Scientist: The target is the small subunit of acetolactate synthase 2 from Gammaproteobacteria, possibly just one domain. Our binder is an antibody Fv.

Target: MKHQLSIVANNRSAVLERILRVVRHRGFELTAMSMPQVSGSQIQLALSVCGEYPITQLNKQLDKLIDVTDVTVQKAHQDALNAGRAAV

Starting design: VH: EVQLVESGGVLVKPGGSLKLSCAASGFTLSNHGMSWVRQTPEKRLEWVATISNKGKATYYTDDVKGRFTVSRDNARNNLFLQMSHLRSEDTGIYYCSRSGVFIELQFWGRGTTLTVSS VL: DIQMTQSPTSLSVSVGETVTITCRISENVGINLAWYQQKEGKSPQLLVYAASNLADGVPSRFSGSGSGTQYSLKINSLQSEDFGNYYCQHYSISSRTFGGGTKVEIK

Here is the predicted structure of the unmutated complex.
């Protein structure tokens, strides 16, 4: 099952790595990634993931990260992240 | 089917207070950031406030800071806008909107009309 | 502070004509721009997000383009149901700004 996520986080050292580690640890495969916004204080990630586990488990774990301030989850839309820009 | 239904808009005197509600259905509210946007009588759109999916962050346009508070009750699928010290410039149609993955305003409710007049 | 200038303010066109609406922005906003349509008596609806992606259910006669400080919405072969108001919007994590709107009238 495919899902799209938006994650807003504080722009702290290794925050991207921590987010992606949670995605992998919860059994989701990253199929696309972009970073629509980056500032000195915050970043926004747009991710496409696929997996068979409940997406609510991933959402819960991402919400627990101290630097994550917003998580949006929805079923995949065709071309939102579909540019081949960030293969995993 | 995604639906957003705003309510609570009435005629209020300047200086007054009012709480708007937005009832969400057809999706899980805690999966989305939510926003309030108003439309003036001149048909201009003005962003008012945004609240993150769990309420960890709120953001406001400058001219409502200190007067308006956005909040959410994810268990009941409701979004709120508490307004105080209302001015005639606050008159308009108030929409709630659900954010999409690029934080665009993906779905809009039907709106509720607030009039601030003596 | 971000300033947005949307042009034209209004236009009258016939069915079948091509319409272009422009949004000029005081600084580079990347892909963080959307277009909305509001038909008479209805709520706004998303047309384009991330500068160029069509929202679900939007006809292919609509397209968004541009980058940096200038963006356009194009309507090819305008239909009678396309009249109304059109708004561009910049969005960031902490704020959102709308253009002043463009009224499209069908002769």
């Amino acid at each position: 099952m495919k899902h799209q996520l938006s994650i807003v986080a504080n722009n702290r050292s290794a925050v991207l790595e921590r987010i992606l580690r949670v995605v992998r640890h919860r059994g989701f495969e990253l199929t696309a990634m972009s970073m629509p916004q980056v500032s000195g204080s915050q970043i926004q990630l747009a991710l496409s993931v696929c997996g068979e586990y409940p997406i609510t488990q991933l959402n819960k774990q991402l919400d627990k990260l101290i630097d994550v301030t917003d998580v949006t989850v929805q079923k995949a839309h065709q071309d939102a992240l579909n540019a081949g820009r960030a293969a995993v | 089917e995604v639906q957003l239904v705003e309510s609570g808009g009435v005629l209020v005197k300047p200086g007054g207070s009012l709480k708007l509600s937005c009832a969400a259905s057809g999706f899980t509210l805690s999966n989305h950031g939510m926003s309030w946007v108003r439309q003036t009588p001149e048909k201009r759109l003005e962003w008012v406030a945004t609240i993150s999916n769990k309420g960890k962050a709120t953001y406001y346009t400058d001219d409502v800071k200190g007067r308006f508070t956005v909040s959410r009750d994810n268990a009941r699928n409701n979004l709120f806008l508490q307004m105080s010290h209302l001015r005639s410039e606050d008159t308009g149609i108030y929409y709630c909107s659900r954010s999409g993955v690029f934080i665009e305003l993906q779905f809009w409710g039907r709106g509720t009309t607030l009039t601030v007049s003596s | 502070d971000i300033q947005m200038t949307q042009s034209p303010t209004s236009l009258s066109v016939s069915v079948g004509e091509t319409v272009t609406i422009t949004c000029r922005i005081s600084e580079n906003v990347g892909i963080n721009l959307a277009w909305y349509q509001q038909k008479e008596g209805k709520s706004p609806q998303l047309l384009v997000y991330a500068a160029s992606n069509l929202a679900d259910g939007v006809p292919s006669r609509f397209s968004g383009s541009g980058s940096g400080t200038q963006y356009s919405l194009k309507i090819n072969s305008l239909q009678s149901e396309d009249f109304g108001n059109y708004y561009c919007q910049h969005y960031s994590i902490s704020s959102r700004t709308f253009g002043g709107g463009t009224k499209v009238e069908i002769k």

What is the site like?

Colleague: It spans several strands, a helical stretch around target Asn59 and Asp63, and the loop holding target Pro36 and Gln37. Numbering is sequential along each chain. All structures and outcomes here are computed predictions, and real binding may differ.

Scientist: What about swapping heavy Val101 to Leu, Ile103 to Thr and Gln106 to Glu, with light Tyr49 to Asn?

Colleague: Val101 lies against target Gln4, Leu5 and Gln74, Ile103 against Gln44, and Gln106 hydrogen-bonds to Gln74. Tyr49 has no steady partner. This candidate scores below the start. Leu101 keeps its contacts, but Thr103 leaves Gln44 to bond with Gln37, Glu106 loses its bond, and heavy Asn53 releases target Asp63. Those losses may explain it.

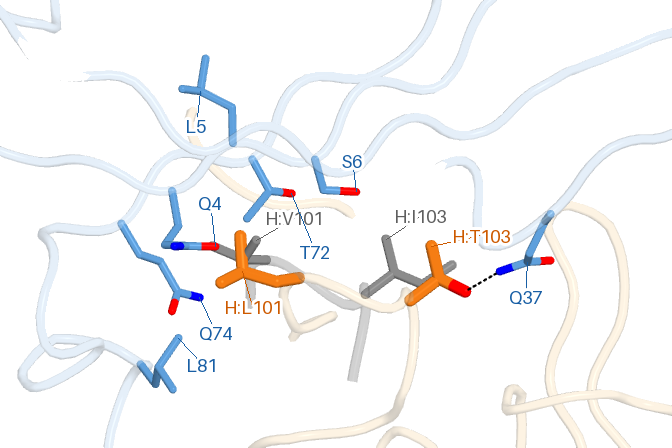
Heavy Val101 to Leu and Ile103 to Thr near target Gln4, Gln37 and Gln74, with old side chains gray, new ones orange and target residues blue. Dashes in these pictures mark polar contacts in a single prediction; the text counts only contacts that most of the models share.

Scientist: And heavy Lys56 to His with Ile103 to Gln?

Colleague: Lys56, in CDR-H2, bonds to the target backbone at Asp63 and Val68, while Ile103 meets Gln44. The pair is strongly disfavored by the calculation, and no reliable pose emerges. Histidine may lack lysine's reach, and glutamine gives up a nonpolar contact.

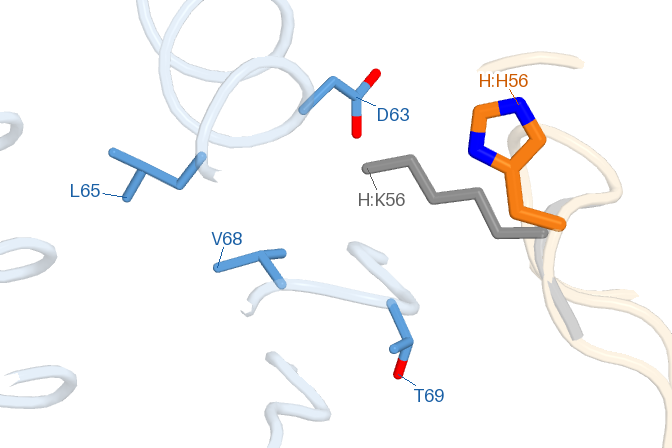
Heavy Lys56 to His near target Asp63, Val68 and Thr69.

Scientist: Heavy Tyr59 to Ser, Gly100 to Asp and Ile103 to Lys?

Colleague: Tyr59 bonds to target Gln42, Gly100 grazes Thr72 and Gln74, and Ile103 covers Gln44. The result scores far below the start, with uncertain placement. Burying two new charges in CDR-H3 could be costly.

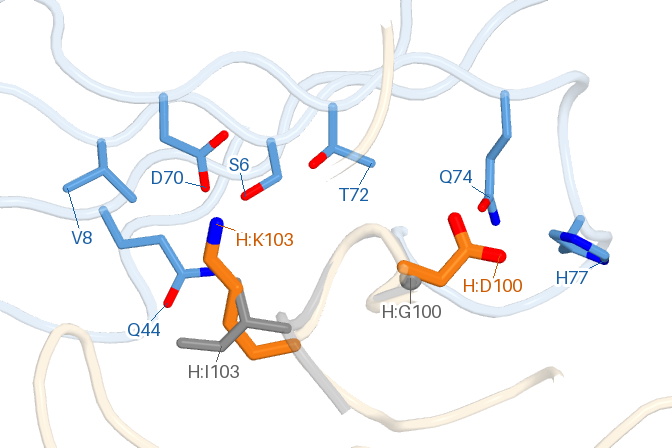
Heavy Ile103 to Lys and Gly100 to Asp, overlaid on the earlier pose, near target Gln44, Thr72 and Gln74.

Scientist: How about light Asn32 to Lys, Asn53 to Gly and Ser92 to Asn?

Colleague: Asn32 bonds to the backbone of target Pro36 and touches Gln37, which Ser92 only brushes. Asn53 has no lasting contact. This also falls far below the start, without a dependable pose. Perhaps lysine fits poorly against that loop.

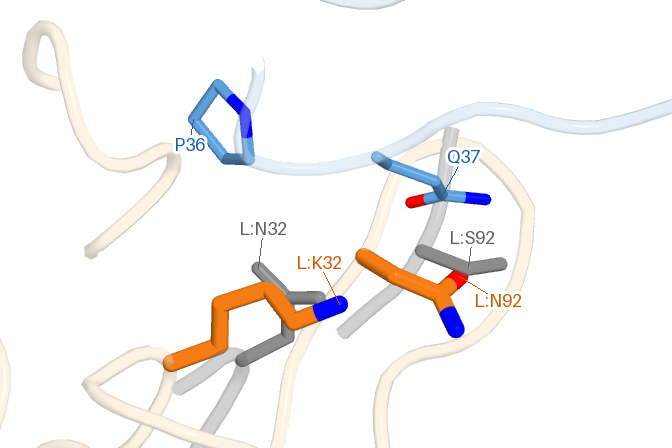
Light Asn32 to Lys and Ser92 to Asn beside target Pro36 and Gln37.

Scientist: Heavy Gly100 to Ala, with light Ile31 to Leu and Ile93 to Val?

Colleague: Gly100 skims target Thr72 and Gln74, Ile31 meets Pro36, and Ile93 nestles among Val8, Gln37, Gln42, Ile43 and Gln44. The calculation heavily disfavors them and settles on no pose. Valine may underfill that patch, or heavy position 100 may lack room for a side chain.

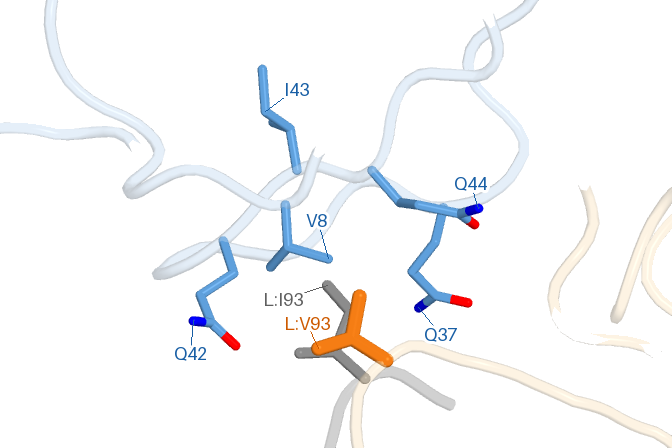
Light Ile93 to Val among target Val8, Gln37 and Gln42 to Gln44.

Scientist: Heavy Ser52 to Leu and light Ser92 to Thr?

Colleague: Ser52 bonds to the backbone of target Thr69 and touches Asp70, while Ser92 grazes Gln37. The candidate scores far below the start and cannot be placed confidently. Leucine lacks a hydroxyl for that bond, a plausible cause.

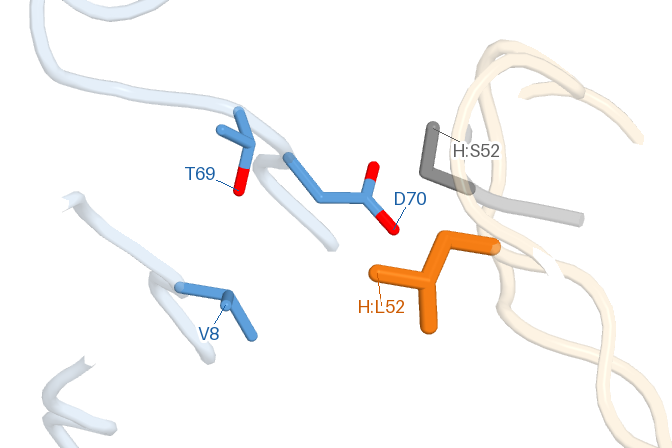
Heavy Ser52 to Leu beside target Thr69 and Asp70.

Scientist: What of heavy Asn31 to Phe, Ser52 to Thr and Ile103 to Leu, plus light Ile31 to Val?

Colleague: Asn31, in CDR-H1, bonds to target Asn59 and pairs backbones with Val73. The others meet Thr69 and Asp70, Gln44, and Pro36, respectively. This scores above the start and becomes the best design so far. Phe31 keeps the backbone pairing and spreads over Ile55, Thr56, Asn59 and Val73. Thr52 retains its bond and adds packing against Thr69, and Leu103 still covers Gln44. The added burial probably outweighs losses such as light Val31 leaving Pro36 and heavy Tyr59 releasing Gln42.

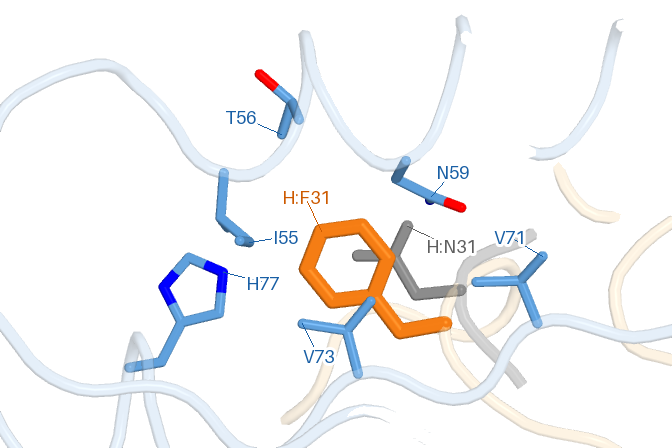
Heavy Asn31 to Phe near target Ile55, Thr56, Asn59 and Val73.

Scientist: From there, heavy Ser30 to His, Gly33 to Arg and Tyr59 to Trp?

Colleague: All make only glancing contact: Ser30 with target Asn59 and Val71, Gly33 with Asp70 and Thr72, Tyr59 with Gln42. The trio is sharply disfavored, leaving the pose unresolved. Three larger side chains may crowd the interface.

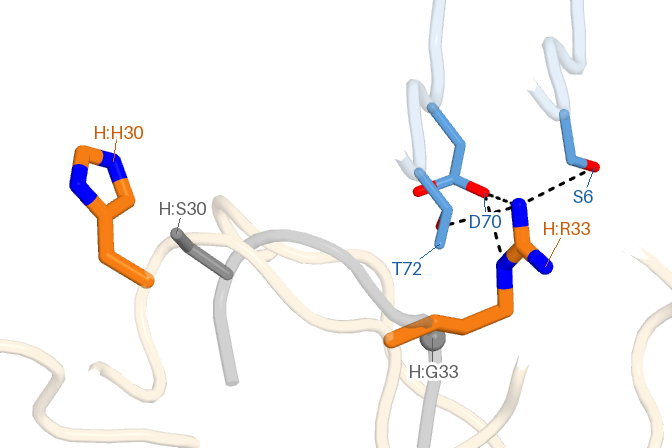
Heavy Gly33 to Arg and Ser30 to His near target Asp70 and Thr72.

Scientist: Heavy Gly33 to Ser, with light Tyr91 to Ala and Ile93 to Phe?

Colleague: Gly33 skims target Asp70 and Thr72, and Tyr91 skims Gln37. Ile93, in CDR-L3, contacts Val8, Gln42 and Gln44 and bonds through its backbone to Gln37. The calculation favors this candidate, now the best design so far. Phe93 also reaches Val38 and Ile43, Ala91 takes over the Gln37 bond, and Ser33 remains marginal. Light Val31 regains Pro36, and light Asn32 shifts its bond to Gln44. Fuller packing likely helps, though no swap is tested alone.

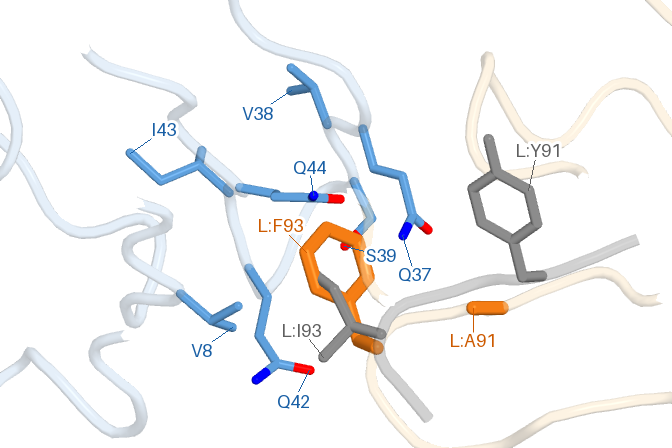
Light Ile93 to Phe and Tyr91 to Ala near target Val8, Gln37, Val38 and Ile43.

Scientist: Suppose we swap heavy Phe31 to Leu and light Phe93 to Leu?

Colleague: Those rings cover the target's Ile55 and Val8 patches, respectively. The candidate scores far below the best design so far. Leu31 loses packing with Ile55 and Val73, and Leu93 with Val38 and Ile43. Nonpolar character alone seems insufficient without the ring's breadth.

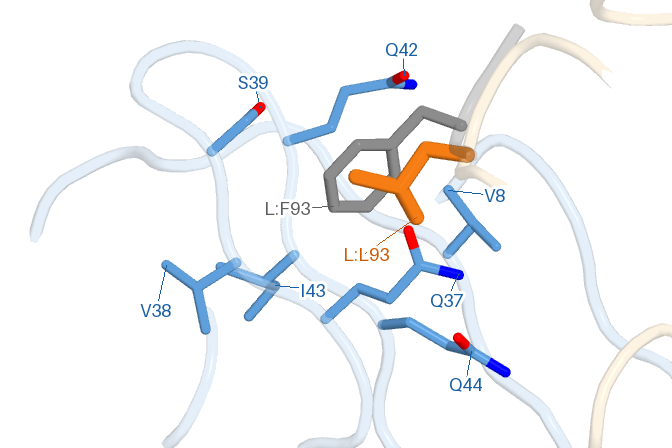
Light Phe93 to Leu near target Val8, Val38 and Ile43.

Scientist: Heavy Glu104 to Gln and Gln106 to Asp?

Colleague: Glu104 has no steady partner, and Gln106 bonds to target Gln74. This pair scores above the best design so far and replaces it. Asp106 keeps the bond, while Gln104 stays uninvolved. Gln74 gains packing from heavy His32 and a backbone bond from heavy Val101, although His32 loses its bond to Val73. A snugger fit around Gln74 may be responsible.

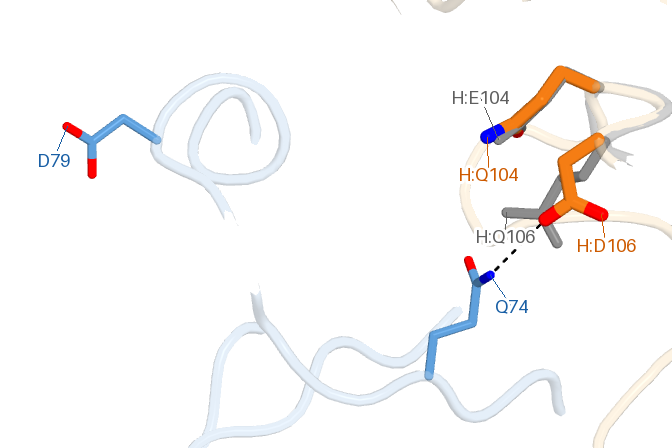
Heavy Gln106 to Asp and Glu104 to Gln near target Gln74 and Asp79.

Scientist: Heavy Phe31 to Tyr, Thr52 to Ile and Asn53 to Arg, with light Asp56 to Gly?

Colleague: Phe31 covers the target's Ile55 patch, Thr52 bonds to Thr69, Asn53 to Asp63, Asp70 and Val71, and Asp56 to His77. The set is strongly disfavored, with no trustworthy pose. Disrupting CDR-H2's hydrogen bonds is a likely cause.

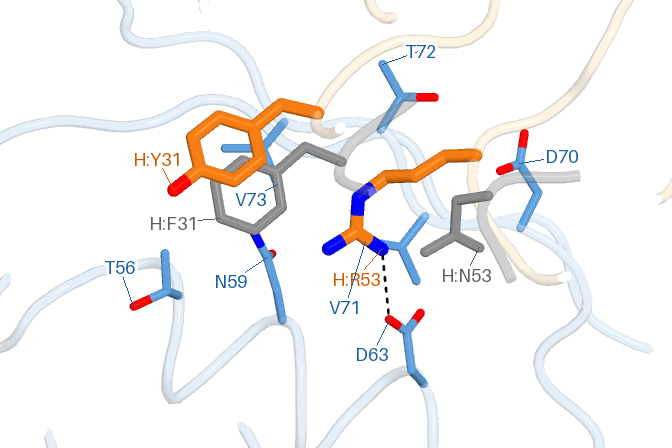
Heavy Phe31 to Tyr and Asn53 to Arg near target Asn59, Asp63, Asp70 and Val71.

Scientist: Heavy Phe31 to Val and Asp106 to Thr, plus light Phe93 to Thr?

Colleague: The rings fill their two patches, and Asp106 holds target Gln74. This lands far below the best design so far. Val31 loses Ile55 and Thr56, Thr106 loses Gln74, and Thr93 retains packing only with Val8. Its new bonds to Gln37 and Gln42 apparently cannot compensate.

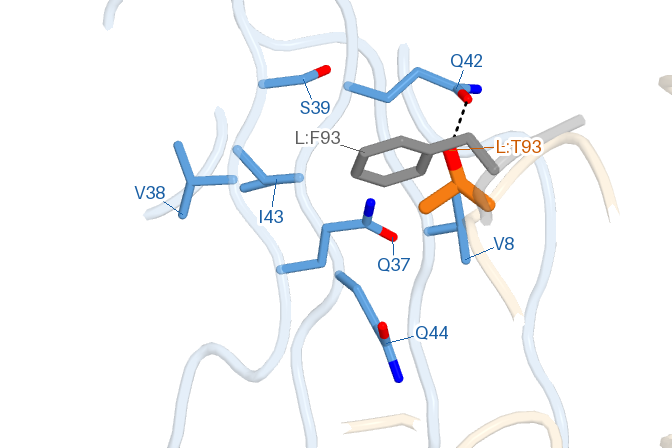
Light Phe93 to Thr near target Val8, Gln37 and Gln42.

Scientist: Heavy Phe31 to Tyr and Thr52 to Ser, with light Ala91 to Phe?

Colleague: Phe31 rests on the target's Ile55 patch, Thr52 touches and bonds to Thr69, and Ala91's backbone bonds to Gln37. The calculation disfavors this one. Tyr31 and Phe91 preserve those contacts, but Ser52 loses packing against Thr69. The missing methyl may matter, as might added bulk at light position 91.

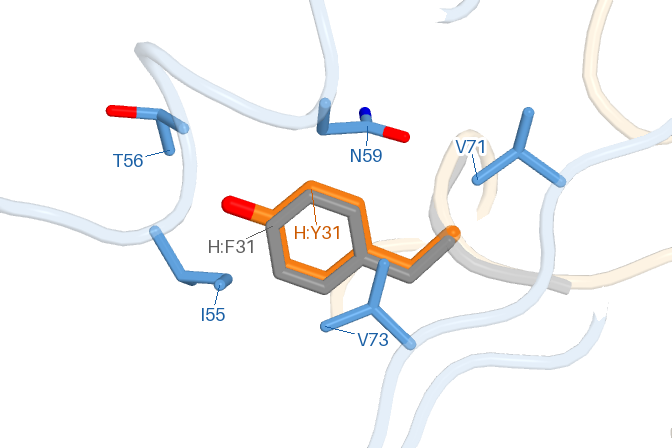
Heavy Phe31 to Tyr near target Ile55, Thr56, Asn59 and Val73.

Scientist: Heavy Ser33 to Leu and Val101 to Glu, with light Tyr49 to Phe and Leu54 to Asp?

Colleague: Ser33 brushes target Asp70 and Thr72, and Val101 sits among Gln4, Leu5, Ser6, Thr72 and Gln74. Neither light residue makes steady contact. The candidate scores far below the best design so far. The pose changes, with Glu101 forming a salt bridge to target Lys75. The original strand site probably suits a charge poorly.

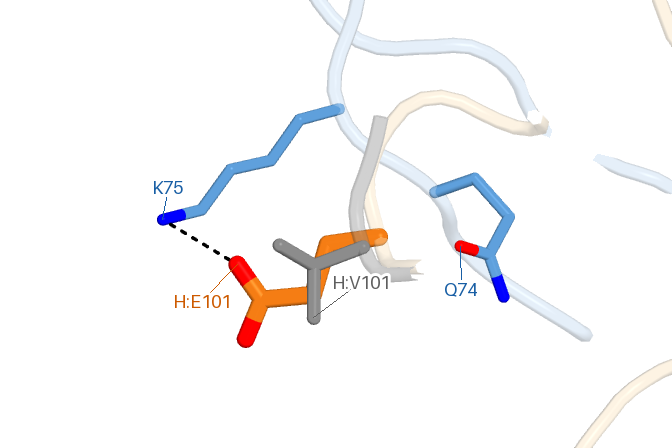
Heavy Val101 to Glu near target Gln74 and Lys75, with the old binder overlaid on the new pose.

Scientist: And heavy Phe31 to Tyr with Phe102 to Tyr?

Colleague: Phe31 covers the target's Ile55 patch, and Phe102 meets Pro36 and Ala46. The pair scores about level with the best design so far, which stays. Both tyrosines keep the same contacts, so the hydroxyls appear tolerated. That suggests Tyr31 is not the main problem in the earlier candidates containing it.

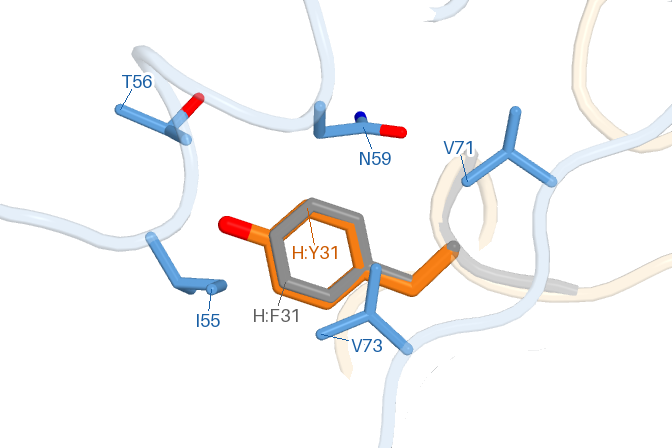
Heavy Phe31 to Tyr beside target Ile55, Asn59 and Val73.

Scientist: Which design is best overall?

Colleague: The one carrying heavy Phe31, Ser33, Thr52, Leu103, Gln104 and Asp106, with light Val31, Ala91 and Phe93. It scores far above the start, and its predicted interface is confident.

Final design: VH: EVQLVESGGVLVKPGGSLKLSCAASGFTLSFHSMSWVRQTPEKRLEWVATITNKGKATYYTDDVKGRFTVSRDNARNNLFLQMSHLRSEDTGIYYCSRSGVFLQLDFWGRGTTLTVSS VL: DIQMTQSPTSLSVSVGETVTITCRISENVGVNLAWYQQKEGKSPQLLVYAASNLADGVPSRFSGSGSGTQYSLKINSLQSEDFGNYYCQHASFSSRTFGGGTKVEIK

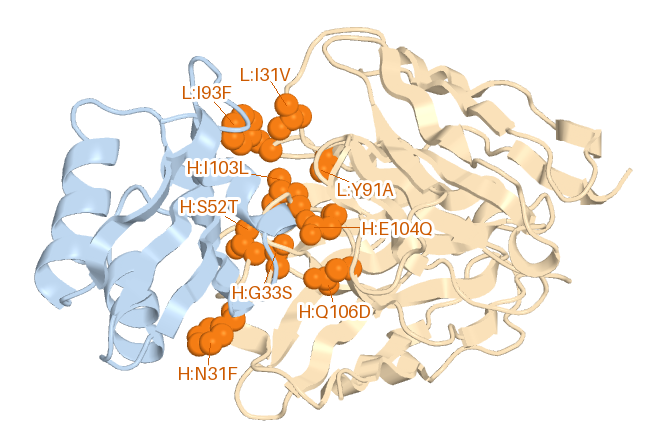
The final complex, with the target pale blue, the binder pale orange and side chains that differ from the start as orange spheres.

Scientist: So what does this target want from a binder?

Colleague: The predictions favor aromatic rings at heavy 31, over target Ile55 and Val73, and at light 93, over target Val8, Val38 and Ile43. In CDR-H2 they favor Thr52's small hydroxyl-bearing side chain, Asn53 and Lys56 bonding to target backbone, and Lys54 pairing with target Asp63. CDR-H3 does best with nonpolar Val101 and Leu103, a ring at 102, and Asp106 bonding to target Gln74.

Since every candidate combines swaps, individual preferences remain inferences. The calculations argue against shrinking the rings at heavy 31 and light 93, adding bulk at heavy 33 or 100, losing the hydroxyl at heavy 52, and putting polar or charged side chains at heavy 101 or 103.